Sequence variants of a minibinder against a YCII-related protein

The target was a YCII-related domain-containing protein from Pseudomonadota.

Target sequence: MLYLVVLTYLRPLAEVDAQLAAHRAYLTEHYRAGHFLLSGPQDPRRGGVILARADAREIVETWVAQDPFHRAGVASYEIIGWQPLLRAAEVPECLAPAASVP

Starting binder sequence: GEEARRRAQRIHLALVDAFLNLRPPPEAIRIAIAAAERFARETGSPLMKEYFRRFRDILKRDAGDPAKLHADLRKLKREYLKDAKADNERHR

All structures and binding outcomes below are predictions from modelling, and none was measured.

The first trial made L22G+R23P in the loop between the binder's first two helices. L22 had rested against target Q66, while R23 had only grazed target R71. The pair was predicted to strengthen binding and became the running best. G22 made no lasting contact with the target, but the backbone of P23 formed a hydrogen bond to R71. Glycine permits unusual backbone angles and proline restricts them, so together they may have settled the loop into a more suitable shape, although their contributions could not be separated.

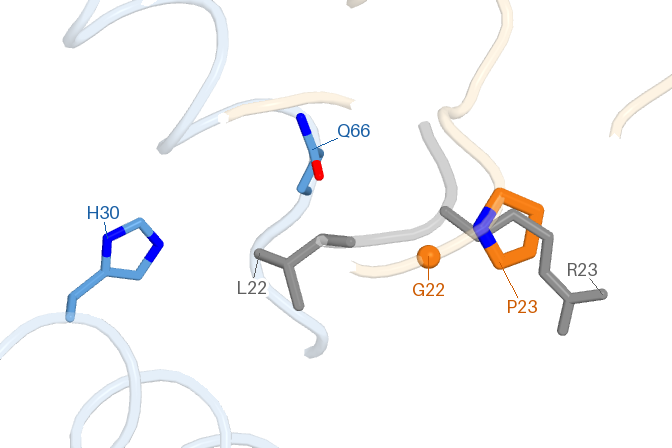
L22G+R23P with target H30 and Q66, showing old side chains in gray, new ones in orange and target residues in blue. In every panel, a dashed line is a polar contact in that particular model; a bond that most other predictions lack is treated as absent in the text.

The second trial, L15A, shortened a leucine in the binder's first helix that lay against target I59. Predicted affinity decreased sharply, and the leucine was retained. A15 scarcely reached I59. Leucine and isoleucine shield each other's nonpolar surfaces from water, and the lone methyl group of alanine was probably too small to do the same.

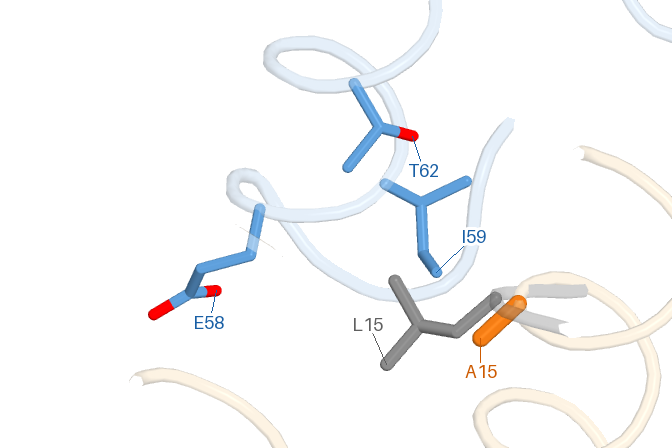
L15A with target E58, I59 and T62.

The third trial combined I11S+F19D+F39Y. In the binder's first helix, I11 had covered target D55, A56 and I59, and F19 had met target T62. F39, in the second helix, had lain against target A56 and E58. The variant ranked far lower and was dropped. The model could not place it reliably on the target, so no new contacts could be read. Replacing two hydrophobic side chains with small polar ones plausibly removed important packing, but no single mutation could be blamed.

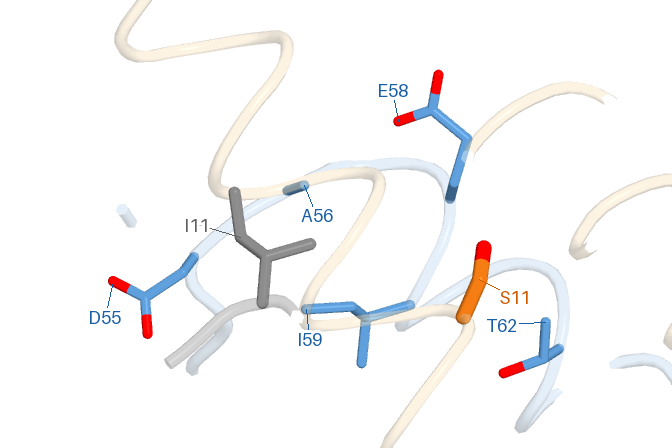
I11S, overlaid on the earlier design's pose, with target D55, A56, E58, I59 and T62.

In the fourth trial, F19N+F39N put asparagine in place of the binder rings that touched target T62 and target A56 and E58, respectively. By the model, this design was much less likely to bind, and both phenylalanines stayed. No dependable bound arrangement emerged. Asparagine is smaller than phenylalanine and costly to bury without hydrogen-bond partners, so packing may have suffered at the interface or within the binder.

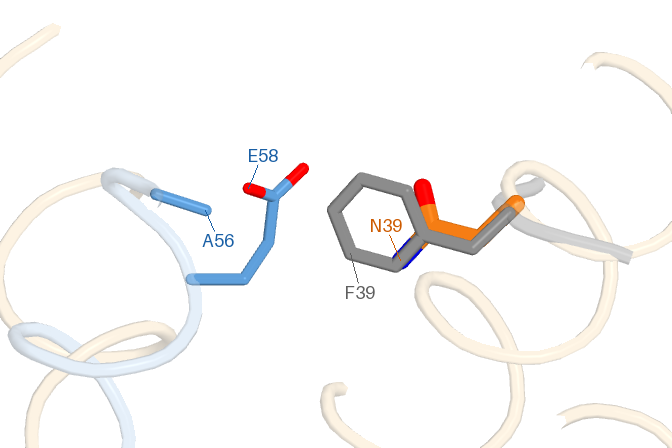
F39N, overlaid on the earlier design's pose, with target A56 and E58.

The fifth trial tested A18N in the first helix, where the alanine had hydrogen-bonded to target Q66 through its backbone. Predicted affinity increased, and N18 joined G22 and P23 in the running best. The asparagine formed hydrogen bonds to target T62 and Q66. Elsewhere, binder E27 came against target A65 and binder A28 against T62, while P23 lost its backbone bond to target R71. An amide can both donate and accept hydrogen bonds, which likely suited these polar neighbours, though the shifted packing may also have helped.

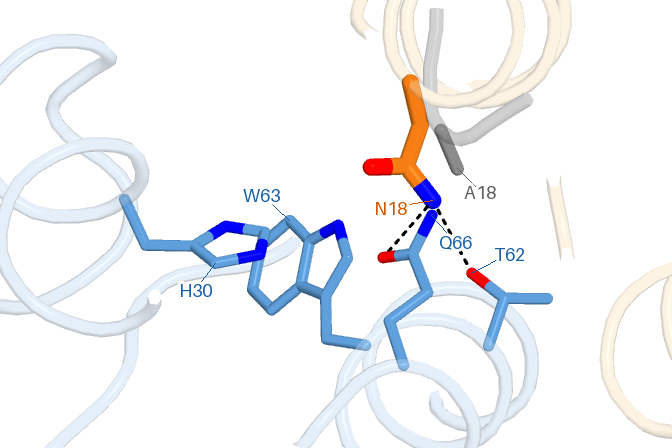
A18N with target H30, T62, W63 and Q66.

The sixth trial introduced L15K+A35E. Binder L15 had contacted target I59, and A35, in the second helix, had sat against target E58. The pair was predicted to destabilize the complex greatly and was not kept. With no credible placement of the binder, the reasons could only be inferred. Lysine would bring a charge onto a hydrophobic contact, and glutamate would add bulk and negative charge beside the acidic E58.

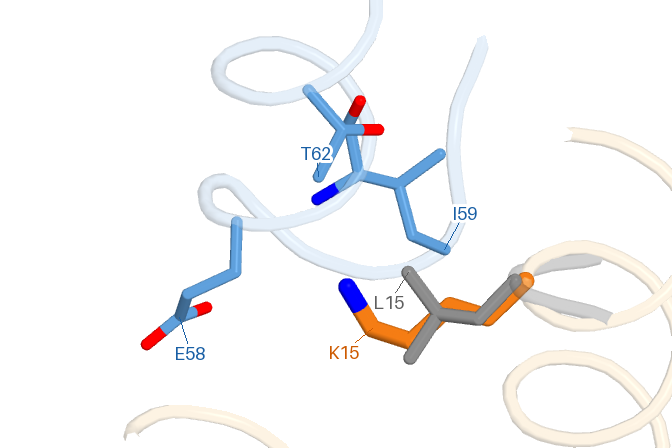
L15K, overlaid on the earlier design's pose, with target E58, I59 and T62.

The seventh trial made R10P+N18H+R38L. Binder R10 had leaned on target D55 and formed a salt bridge with it, N18 had bonded to target T62 and Q66, and R38 had formed a salt bridge with target E58. This variant ranked far below the running best and was discarded. Its position on the target was uncertain. Neither proline nor leucine can pair with an acid, and proline also interrupts the backbone hydrogen bonding of a helix. Any of these effects, or the larger ring at position 18, could have contributed.

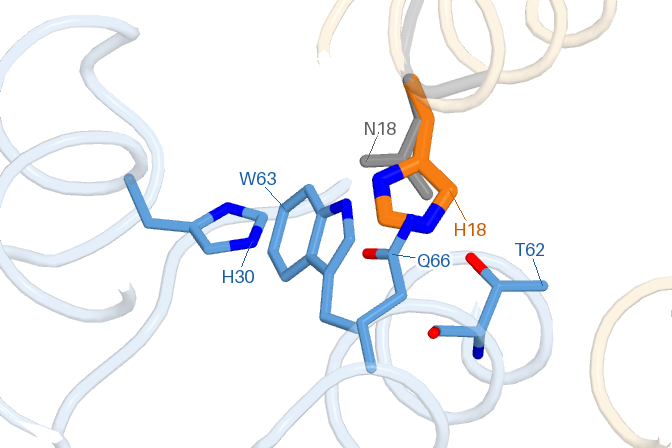
N18H, overlaid on the earlier design's pose, with target H30, T62, W63 and Q66.

The eighth trial, A35K, changed only the binder alanine that sat against target E58. It was predicted to weaken binding severely, so A35 remained. The model found no convincing complex. A lysine beside a glutamate might seem attractive, but opposite charges help only when the side chains have room. The second helix probably approached the target so closely here that a long residue could not fit.

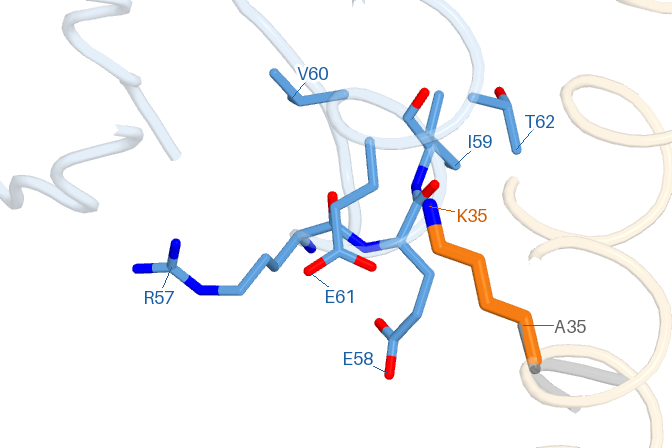
A35K, overlaid on the earlier design's pose, with target residues R57 through T62.

The ninth trial combined P25S+I31A+F39H. The binder's loop residue P25 had touched target A65 and Q66, and I31, in the second helix, had rested on target E61 and T62. F39 by now only brushed target A56 and E58. Predicted affinity decreased steeply, and the running best was unchanged. No trustworthy contacts could be assigned. Trimming I31 may have left a gap between the helical surfaces, and removing the proline may have loosened the loop, but none of the mutations was tested alone.

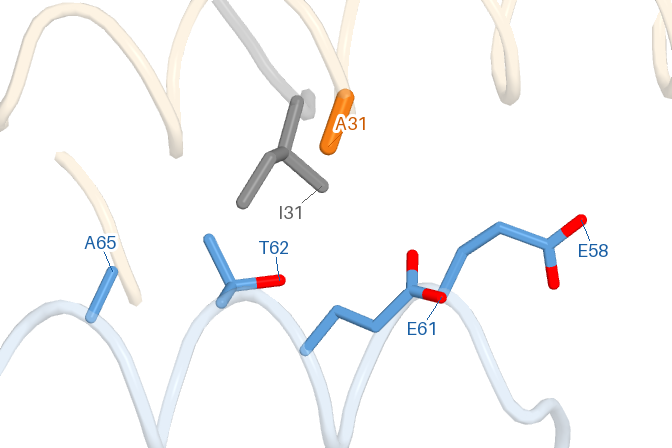
I31A with target E58, E61, T62 and A65.

In the tenth trial, R7Q+R10K altered the binder arginines facing D55, a loop residue of the target. R7 had hydrogen-bonded to its backbone, and R10 had supplied packing and a salt bridge. The variant ranked lower and was set aside. Q7 preserved the bond to the backbone, whereas K10 still touched D55 but no longer formed the salt bridge. That loss was the likelier cause. Lysine keeps the charge of arginine but lacks its reach and its flat guanidinium group, which pairs well with a carboxylate.

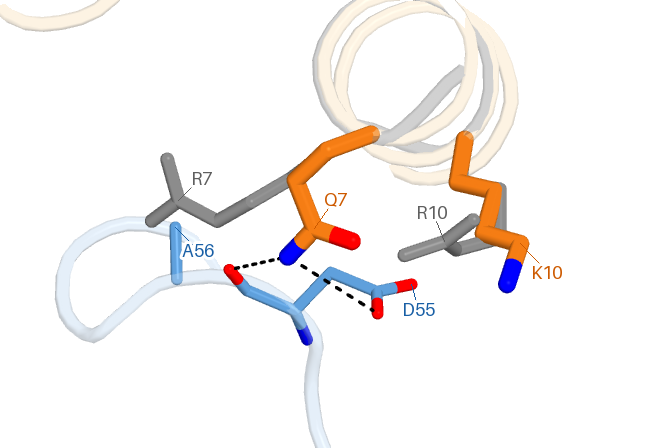
R7Q+R10K with target D55 and A56.

The eleventh trial made N18A+F55L+Y80F. N18 had bonded to target T62 and Q66, while binder F55 and Y80, in the third and fourth helices, had no persistent contact with the target. Predicted affinity was about the same, and the running best was kept. A18 returned to its backbone bond with Q66, and L55 and F80 stayed off the interface. Binder P25 exchanged its contact with target A65 for one with R71, and binder A28 lost T62. The contacts did not explain why reversing an earlier gain cost so little, but the asparagine appeared dispensable in this combination.

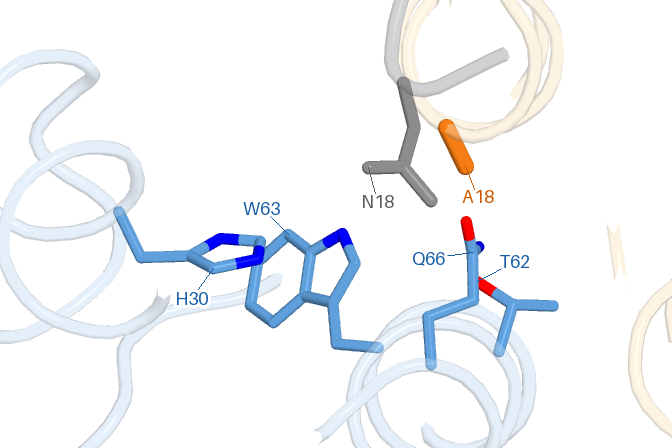
N18A with target H30, T62, W63 and Q66.

The twelfth trial placed E27D+A35R in the second helix. E27 had lain against target A65 and H70 and hydrogen-bonded to the histidine, and A35 had abutted target E58. The model judged the variant far less likely to bind, and it was not carried forward. No well-defined complex was obtained. The shorter aspartate may have fallen short of H70, but crowding by arginine would also account for the result. Every variant with a long side chain at position 35 had ranked far lower, whether its charge was positive or negative.

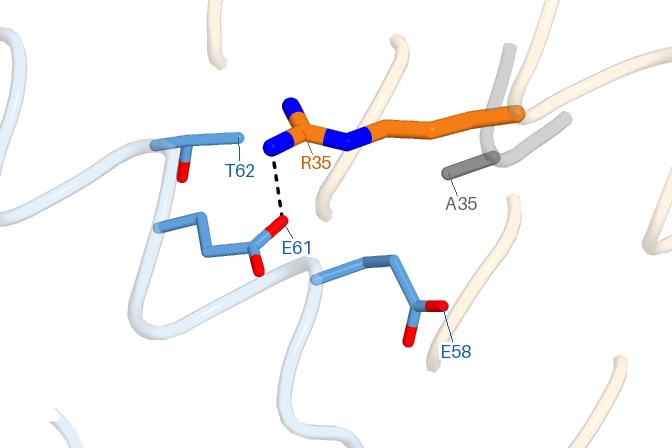
A35R with target E58, E61 and T62.

The thirteenth trial changed the first helix with R10H+I11Y+N18Q. R10 had paired with target D55, I11 had nestled among target D55, A56 and I59, and N18 had bonded to target T62 and Q66. A large destabilization of the complex was predicted, and the mutations were dropped. The binder could not be positioned with any certainty. Histidine is short and mostly uncharged, making it an unlikely substitute in the salt bridge, and tyrosine may have been too large for the space of I11. The effect of the longer amide at position 18 remained unknown.

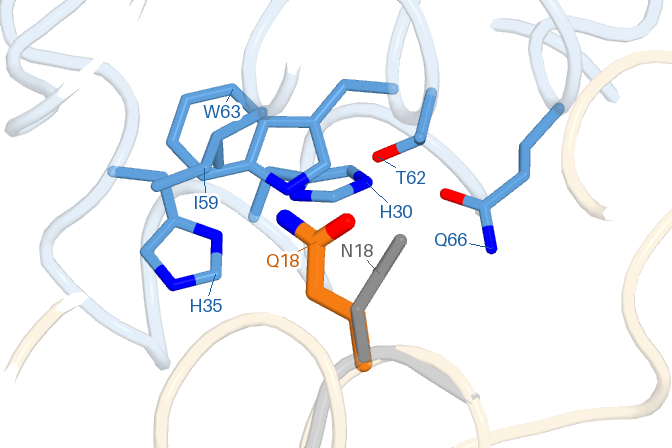
N18Q, overlaid on the earlier design's pose, with target H30, H35, I59, T62, W63 and Q66.

The fourteenth trial, R10S+A28L, replaced the arginine that paired with target D55 and a second-helix alanine that touched target T62. It was predicted to weaken binding, leaving the running best in place. S10 made a hydrogen bond to D55 instead of a salt bridge. L28 still met T62, but binder F19 lost that residue, and binder P25 and E27 both lost target A65. The leucine may have wedged the surfaces apart, and the missing charge pair probably added to the cost, as in the tenth trial.

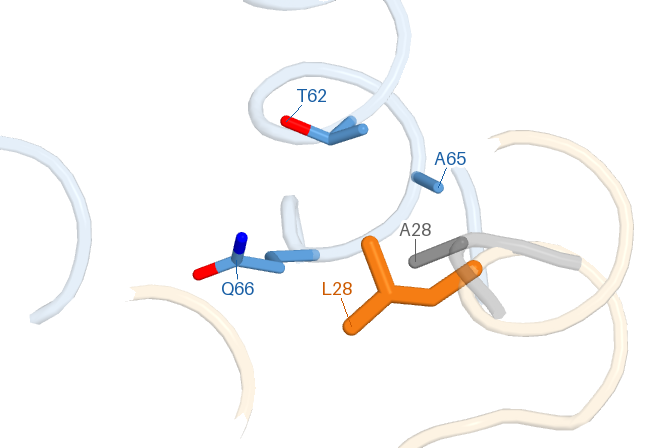
A28L with target T62, A65 and Q66.

The fifteenth trial combined N18A+P25T+F39R. N18 had hydrogen-bonded to target T62 and Q66, P25 had rested on target A65 and Q66, and F39 had made only glancing contact with target A56 and E58. Predicted affinity increased greatly, and all three mutations entered the running best. R39 formed a salt bridge with E58, T25 bonded to the backbone of A65 and touched target R71, and A18 held Q66 through its own backbone. Binder L15 extended its packing to E58, and P23 gained packing and a backbone bond with Q66. In exchange, binder E27 lost its bond to target H70, and binder A28 and I31 lost contact with T62.

Arginine plausibly suited the acidic E58 better than a loosely engaged ring had, and threonine offered a hydrogen-bond donor that proline lacks. Since N18A had also appeared in a variant of unchanged rank, the other two mutations were the likelier contributors, though neither was isolated.

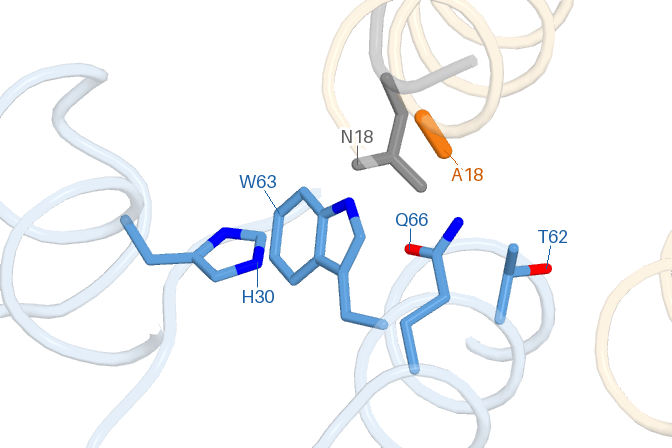
N18A with target H30, T62, W63 and Q66.

The sixteenth trial tested P23S in the binder's loop, where the proline had touched target Q66 and bonded to it through the backbone. The variant ranked about level with the running best and was not adopted. S23 kept the backbone bond and added a hydrogen bond to target R71, but no longer packed against Q66. The new polar contact may have roughly offset the loss of proline's packing and rigidity.

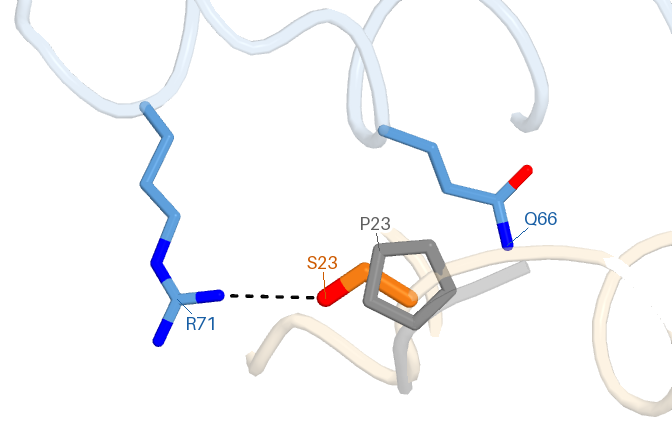
P23S with target Q66 and R71.

The best design overall came from the fifteenth trial. It differed from the start by L22G+R23P+P25T+F39R, ranked far higher, and had a confidently predicted interface.

Final binder sequence: GEEARRRAQRIHLALVDAFLNGPPTPEAIRIAIAAAERRARETGSPLMKEYFRRFRDILKRDAGDPAKLHADLRKLKREYLKDAKADNERHR

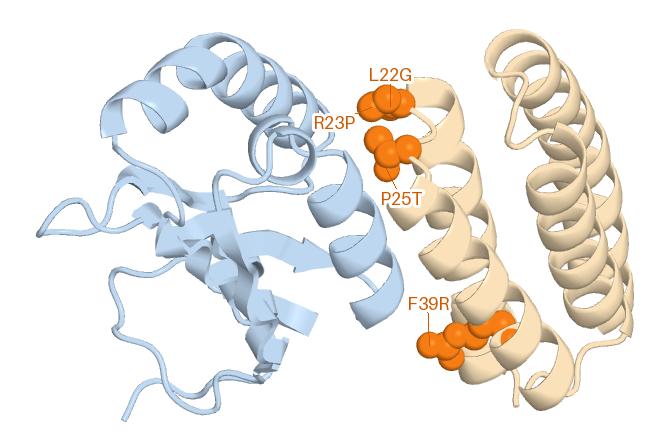
The final complex, with the target in pale blue, the binder in pale orange and side chains that differ from the start as orange spheres.

Against this target, the predictions favored a hydrophobic centre bordered by well-placed positive charges. Binder I11, A14 and L15 covered target I59, with the clearest evidence for a large nonpolar side chain at position 15. Binder F19 and I31 extended the packing to target T62 and E61. Arginine was favored at binder position 10, opposite target D55, where R7 also reached the backbone, and the best design paired both R38 and R39 with target E58. Toward target A65, Q66, H70 and R71, the preferred binder offered a loop containing G22, P23 and T25 that made hydrogen bonds involving backbone atoms, supported by packing from E27 and A28. Position 18 accepted alanine or asparagine, and position 23 proline or serine.

The predictions argued most directly against shortening binder L15 or putting a long side chain in place of A35, even one of complementary charge. Less directly, through combined mutations, they disfavored polar replacements at positions 11, 15 and 19, loss of the arginine at position 10, added bulk at position 28, a smaller residue at position 31 and proline within the first helix.